A phenylalanine, set among other aromatic residues on a helix, marks this site on a MarR family winged helix-turn-helix transcriptional regulator from Clostridioides difficile. The binder is a nanobody whose three binding loops are called CDR1, CDR2 and CDR3. All structures and changes in binding here are computed, not measured.

Target sequence: MNSNSEEKLNDVFLQLMRIYFIRTHFYFDKLGLYHGQPQILFSLKMKDGQSQKELADKRKVKASTTTVMIKRMEKAGLVERKQDEKDQRVSRIFLTDKGLEICNKVEEFNKELERDFF

Starting nanobody: QVQLVESGGGLVQAGGSLRLSCAASGLTFDDYAMGWFRQAPGKEREFVAAITWLPATFYADSVKGRFTISRDNSKNTQYLQMNSLKPEDTAVYYCAALGLRDKETLEFEQYWGQGTQVTVSS

Each trial mutates the best nanobody so far, the current lead, and is compared with it.

With Leu54→Phe, would the nanobody hold the target more firmly?

Prediction: No, about as firmly as before. The nanobody cannot be placed reliably on the target with either side chain at this CDR2 position, so there are no contacts to interpret. Leu54 stays.

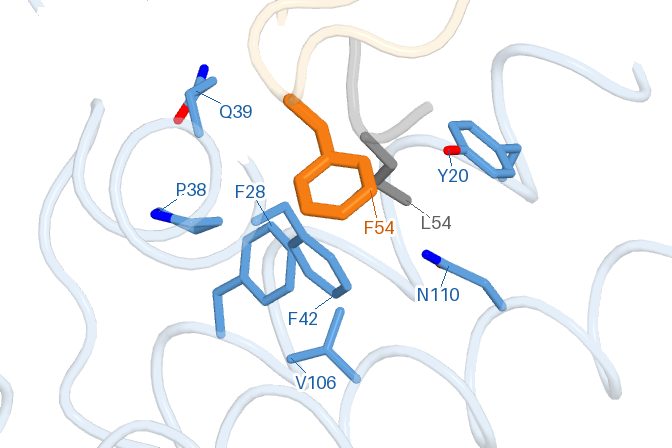
Leu54→Phe, with the old side chain gray, the new one orange, and target residues including Tyr20, Phe28 and Phe42 blue. Throughout, dashed lines are the polar contacts of just the one model drawn; some don't hold up in repeat predictions, and the text doesn't count them.

Is the Pro55→Phe variant a stronger binder than the current lead?

Prediction: Yes, far stronger. A previously uncertain placement becomes well defined, with Phe55 in CDR2 resting against target Met46. An aromatic ring suits methionine's nonpolar side chain, and removing proline may also free the loop to fit. The mutation is kept.

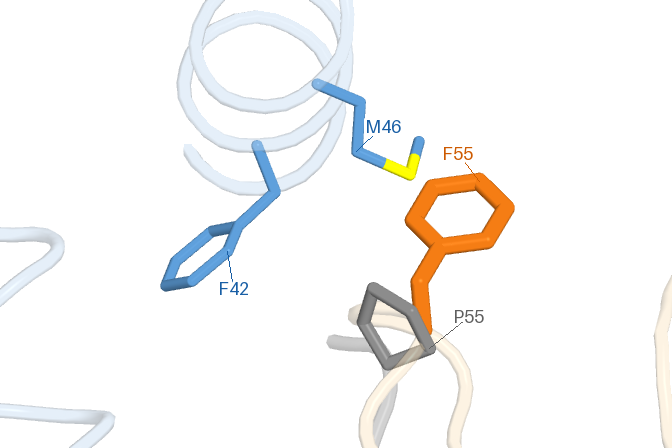
Pro55→Phe beside target Phe42 and Met46.

What is the likely effect of Phe58→Asn?

Prediction: A large loss in binding. Phe58 in CDR2 lies against target Leu16, Met17, Glu114 and Phe118, whereas the variant has no reliable placement. A small polar amide probably cannot cover this largely hydrophobic patch. Phe58 stays.

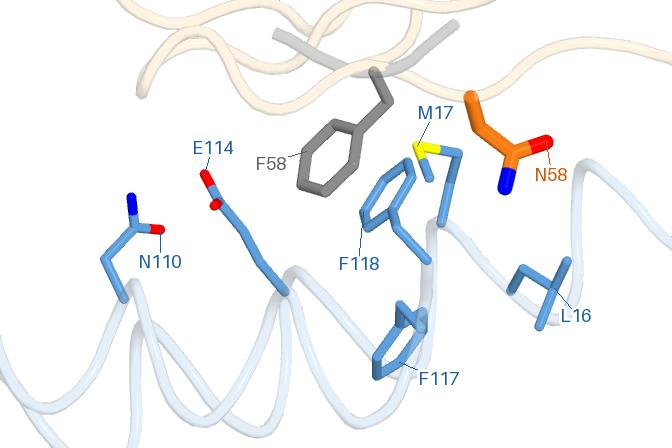
Phe58→Asn with target Leu16, Met17, Glu114 and Phe118.

Is binding preserved with Thr52→Trp + Gln110→Arg?

Prediction: No, it is greatly reduced. Thr52 in CDR2 touches target Met17 and Tyr20 and hydrogen-bonds to the latter, while Gln110 in CDR3 hydrogen-bonds to target Glu6. With both replaced, the binding mode becomes uncertain. Tryptophan may be too bulky here, but either mutation could be responsible. Neither is kept.

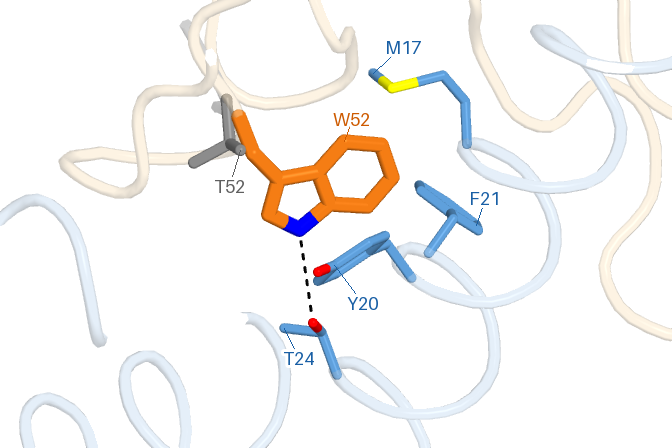
Thr52→Trp with target Met17, Tyr20, Phe21 and Thr24.

Is Ala33→Ser likely to hurt the interaction?

Prediction: No, it should help. This CDR1 residue trades contact with target Met17 for target Phe21, and the backbone of binder Asp30 gains a hydrogen bond to target Gln39. The benefit may come from a small resettling of the loop. Ser33 joins the current lead.

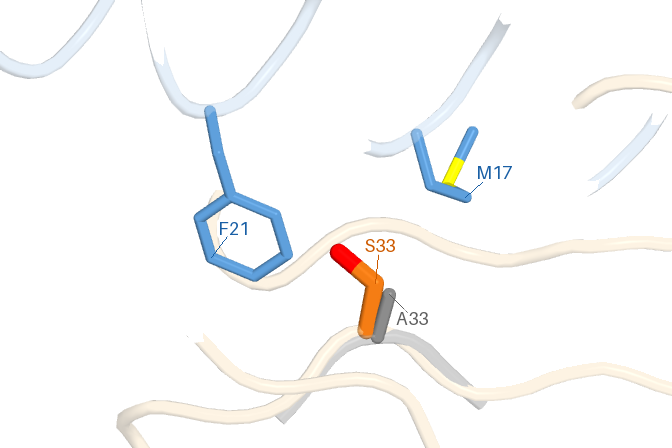
Ala33→Ser beside target Met17 and Phe21.

Would Phe58→Ala + Phe108→Asn give a firmer hold?

Prediction: No, a far weaker one. Phe58 covers the patch around target Met17 and Phe118, and Phe108 in CDR3 meets target Arg18, Phe21 and Ile22. Without these rings no dependable pose emerges, probably because too much nonpolar contact is lost. Both phenylalanines stay.

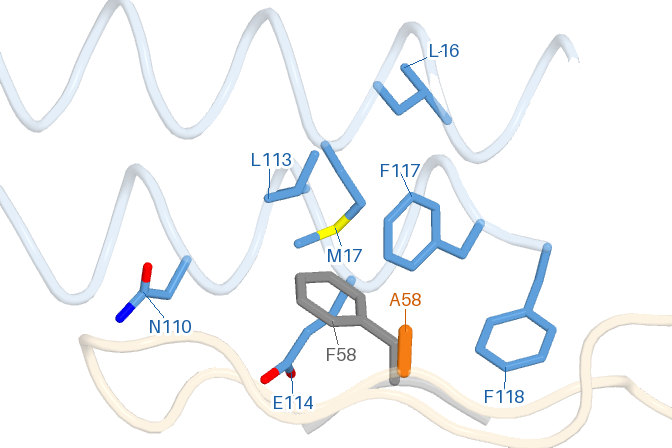
Phe58→Ala with target Leu16, Met17, Glu114 and Phe118.

Does Asp30→Asn + Ser33→Val make a stronger binder than the current lead?

Prediction: No, a weaker one. In CDR1, Asn30 keeps the backbone hydrogen bond to target Gln39 but exchanges a salt bridge with target Arg59 for a hydrogen bond to its backbone. Val33 touches target Met17 as well as Phe21. Binder Trp53 gains a backbone hydrogen bond to target Gln39, while binder Asp31 loses contact with target His35 and Gln39. The lost polar pairings may outweigh the gains. The pair is dropped.

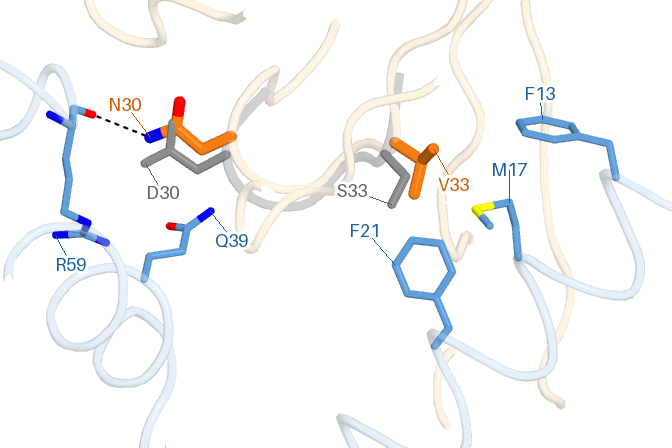
Asp30→Asn + Ser33→Val with target Met17, Phe21, Gln39 and Arg59.

What is Leu98→Trp + Phe108→Asp likely to do?

Prediction: Weaken binding. In CDR3, Trp98 keeps leucine's contacts with target Leu14, Met17 and Phe21 and adds Phe13 and Arg18. Asp108 forms a salt bridge with target Arg18 but gives up Phe21 and Ile22. Binder Ser33 and Leu100 also lose target Phe21 and His25, respectively. The new contacts apparently do not repay the lost packing, and neither mutation is kept.

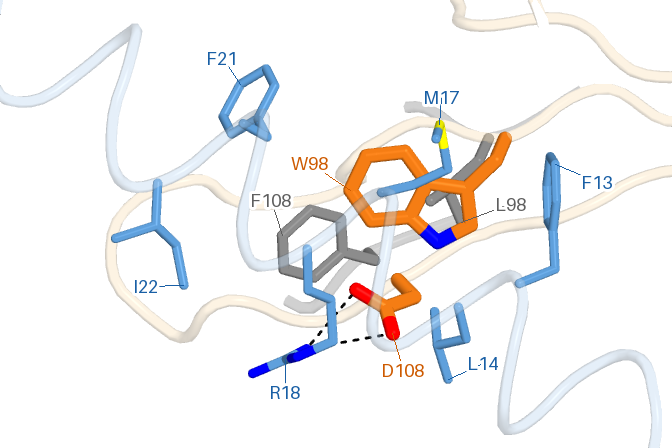
Leu98→Trp + Phe108→Asp with target Phe13, Arg18, Phe21 and Ile22.

Is binding preserved in the Trp53→Tyr + Tyr59→Phe variant?

Prediction: Preserved and improved. In CDR2, Tyr53 gives up tryptophan's contacts with target Phe28 and Pro38, keeps Tyr20, Phe21, His25 and Gln39, and adds hydrogen bonds to Thr24 and His25. Binder position 59 only grazes target Phe118 either way. The hydrogen bonds are a plausible explanation, although neither mutation is tested alone. Both are carried forward.

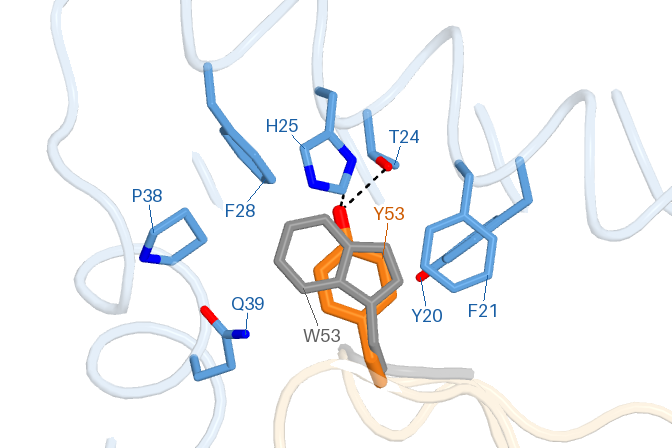
Trp53→Tyr with target Tyr20, Phe21, Thr24 and His25.

Would Leu54→Thr + Phe59→Tyr hurt the interaction?

Prediction: Yes, severely. Leu54 nestles among target Tyr20, Thr24, Phe28, Pro38, Gln39 and Phe42. In a shifted pose, Thr54 meets target Phe28 and Val106 and hydrogen-bonds to Asn110, while Tyr59 makes no lasting contact. Binder Asp30 loses its bonds to target Gln39 and Arg59, and binder Asp31 takes over the salt bridge. Threonine is probably too small and polar for this aromatic-lined pocket, though the mutations are not separated. Both are dropped.

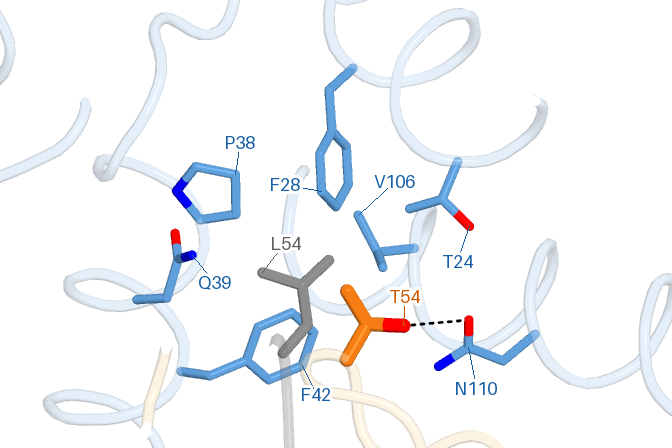
Leu54→Thr with target Phe28, Phe42, Val106 and Asn110.

With Phe58→Asn made in the current lead, would the nanobody hold on more firmly?

Prediction: No, far less firmly. Of the ring's target partners, Met17, Glu114 and Phe118, asparagine retains only Phe118. Binder Lys64 loses its salt bridge with target Glu114, and binder Leu54 parts from target Gln39. This again suggests a need for a large nonpolar side chain. Phe58 stays.

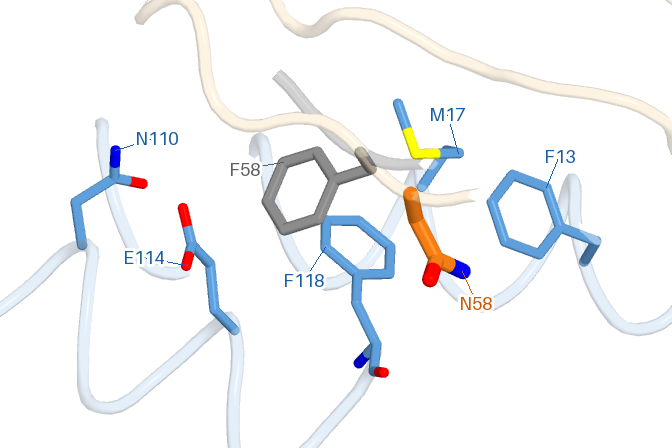
Phe58→Asn with target Met17, Glu114 and Phe118.

Is the Leu98→Trp + Tyr111→Leu variant a stronger binder?

Prediction: No, far weaker. Trp98 keeps target Met17 and reaches Phe13 and Leu14 but loses Phe21. Position 111 in CDR3 has no lasting contact either way. Despite some new contacts elsewhere, binder Ser33 loses target Phe21, binder Thr52 loses target Met17, and binder Asp30 loses its bond to target Gln39. The bulky tryptophan may unsettle the other loops, but it is not tested alone. Neither mutation is kept.

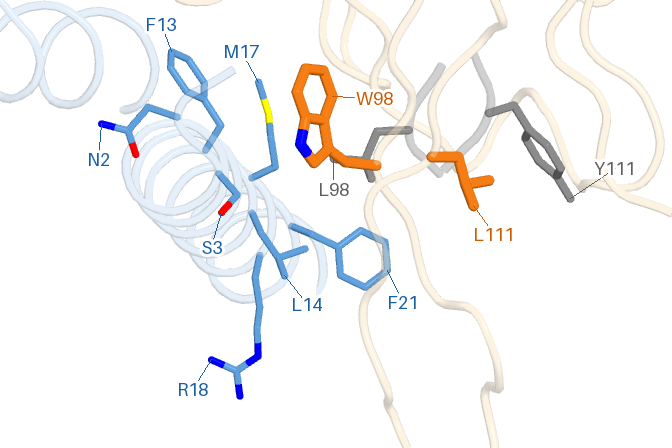
Leu98→Trp + Tyr111→Leu with target Phe13, Leu14, Met17 and Phe21.

What is the likely effect of Phe55→Tyr?

Prediction: No real change. Tyrosine keeps target Met46 and adds Phe42. Binder Asn73 and Ser74 gain contacts with target Lys58 and Asp57, while binder Lys103 loses its packing against target Asp29. The hydroxyl seems tolerated but unnecessary, and Phe55 stays.

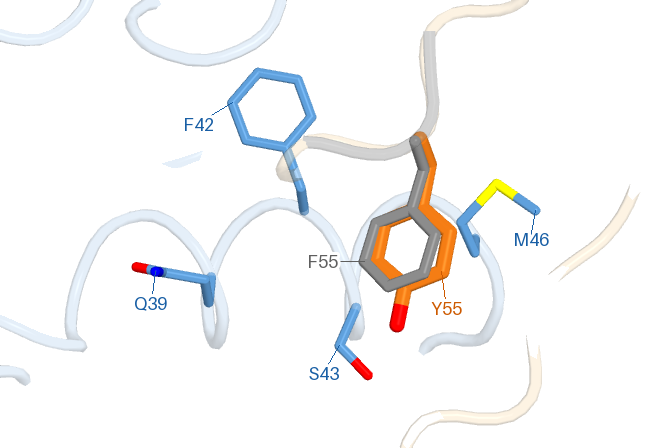
Phe55→Tyr with target Gln39, Phe42, Ser43 and Met46.

Is binding preserved with Phe55→Trp?

Prediction: Yes, essentially unchanged. The larger ring reaches target Gln39 and Phe42 as well as Met46. Phenylalanine apparently already supplies what this position needs, and it remains.

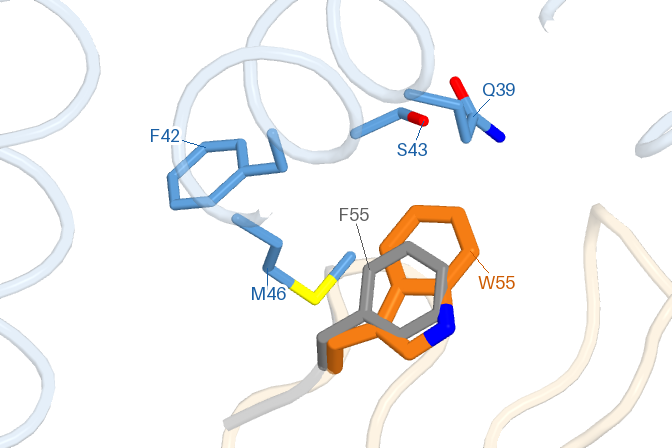
Phe55→Trp with target Gln39, Phe42, Ser43 and Met46.

Is Gln110→Glu + Tyr111→His likely to hurt the interaction?

Prediction: No, it probably stays the same. Before and after, binder position 110 only brushes target Leu14 and position 111 has no stable partner, which may explain the tolerance. The salt bridge from binder Lys64 to target Glu114 disappears without evident cost. The current lead stands.

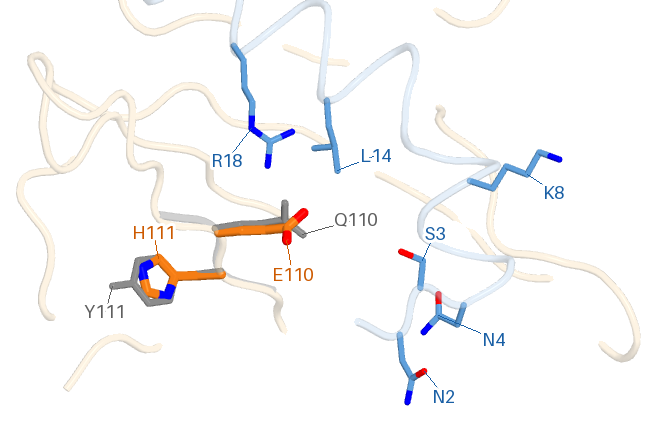
Gln110→Glu + Tyr111→His with target Lys8, Leu14 and Arg18.

Would Tyr111→Gly give a firmer hold?

Prediction: No, about the same. Neither residue engages the target consistently, so the ring seems dispensable for binding. Tyr111 stays.

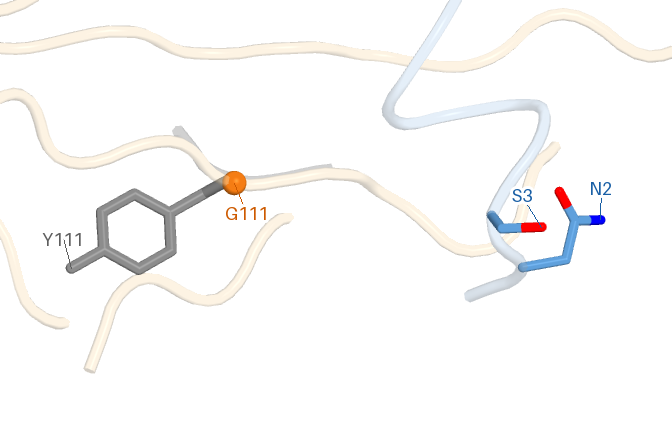
Tyr111→Gly with target Asn2 and Ser3.

Is the Leu106→Lys variant a stronger binder than the current lead?

Prediction: No, weaker. Leu106 in CDR3 rests on target Ile22, whereas lysine finds no lasting partner, probably because its charge suits that nonpolar surface poorly. The pose shifts: binder Asp30 and Asp31 exchange bonds to target Gln39, Arg59 and His35 for new salt bridges with target Lys58 and Arg59. Leu106 stays.

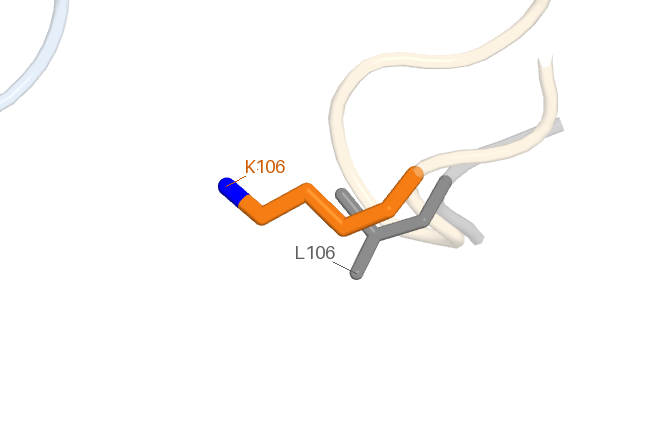
Leu106→Lys, with the old binder laid onto the new pose and no target residue close enough to draw.

The best design overall carries Ala33→Ser + Trp53→Tyr + Pro55→Phe + Tyr59→Phe. It has a confidently modelled interface and is predicted to bind far better than the start.

Final nanobody: QVQLVESGGGLVQAGGSLRLSCAASGLTFDDYSMGWFRQAPGKEREFVAAITYLFATFFADSVKGRFTISRDNSKNTQYLQMNSLKPEDTAVYYCAALGLRDKETLEFEQYWGQGTQVTVSS

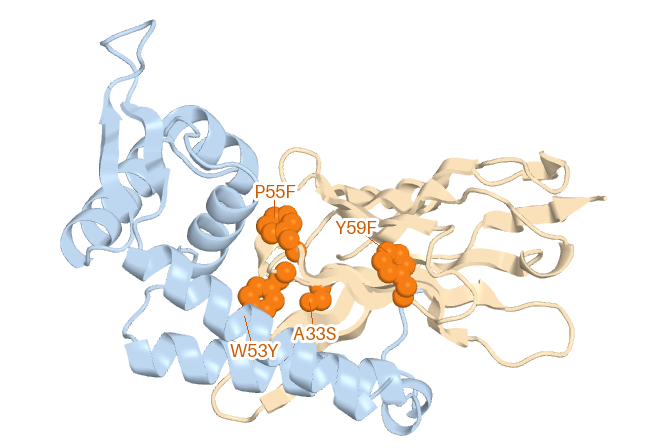
The final complex, with the target pale blue, the binder pale orange and side chains that differ from the start as orange spheres.

What does this target want from a binder?

The predictions favor hydrophobic coverage of its helices, led by CDR2. That means an aromatic residue at binder position 55 against target Met46, where Phe, Tyr and Trp serve about equally, and Phe58 against target Met17 and Phe118. In CDR3, they favor nonpolar Leu106 on target Ile22, and in CDR1, small Ser33 beside target Phe21.

With less certainty, because the evidence comes from paired mutations, they favor binder Leu54 in the aromatic pocket, Leu98 and Phe108 around target Phe21, hydrogen-bonding Thr52 and Tyr53, and acidic Asp30 opposite target Arg59.

They disfavor proline at binder position 55, polar or charged replacements for the hydrophobic contacts and, tentatively, tryptophan at 52 or 98. Position 111 offers little to gain, and extra contacts alone do not ensure stronger predicted binding.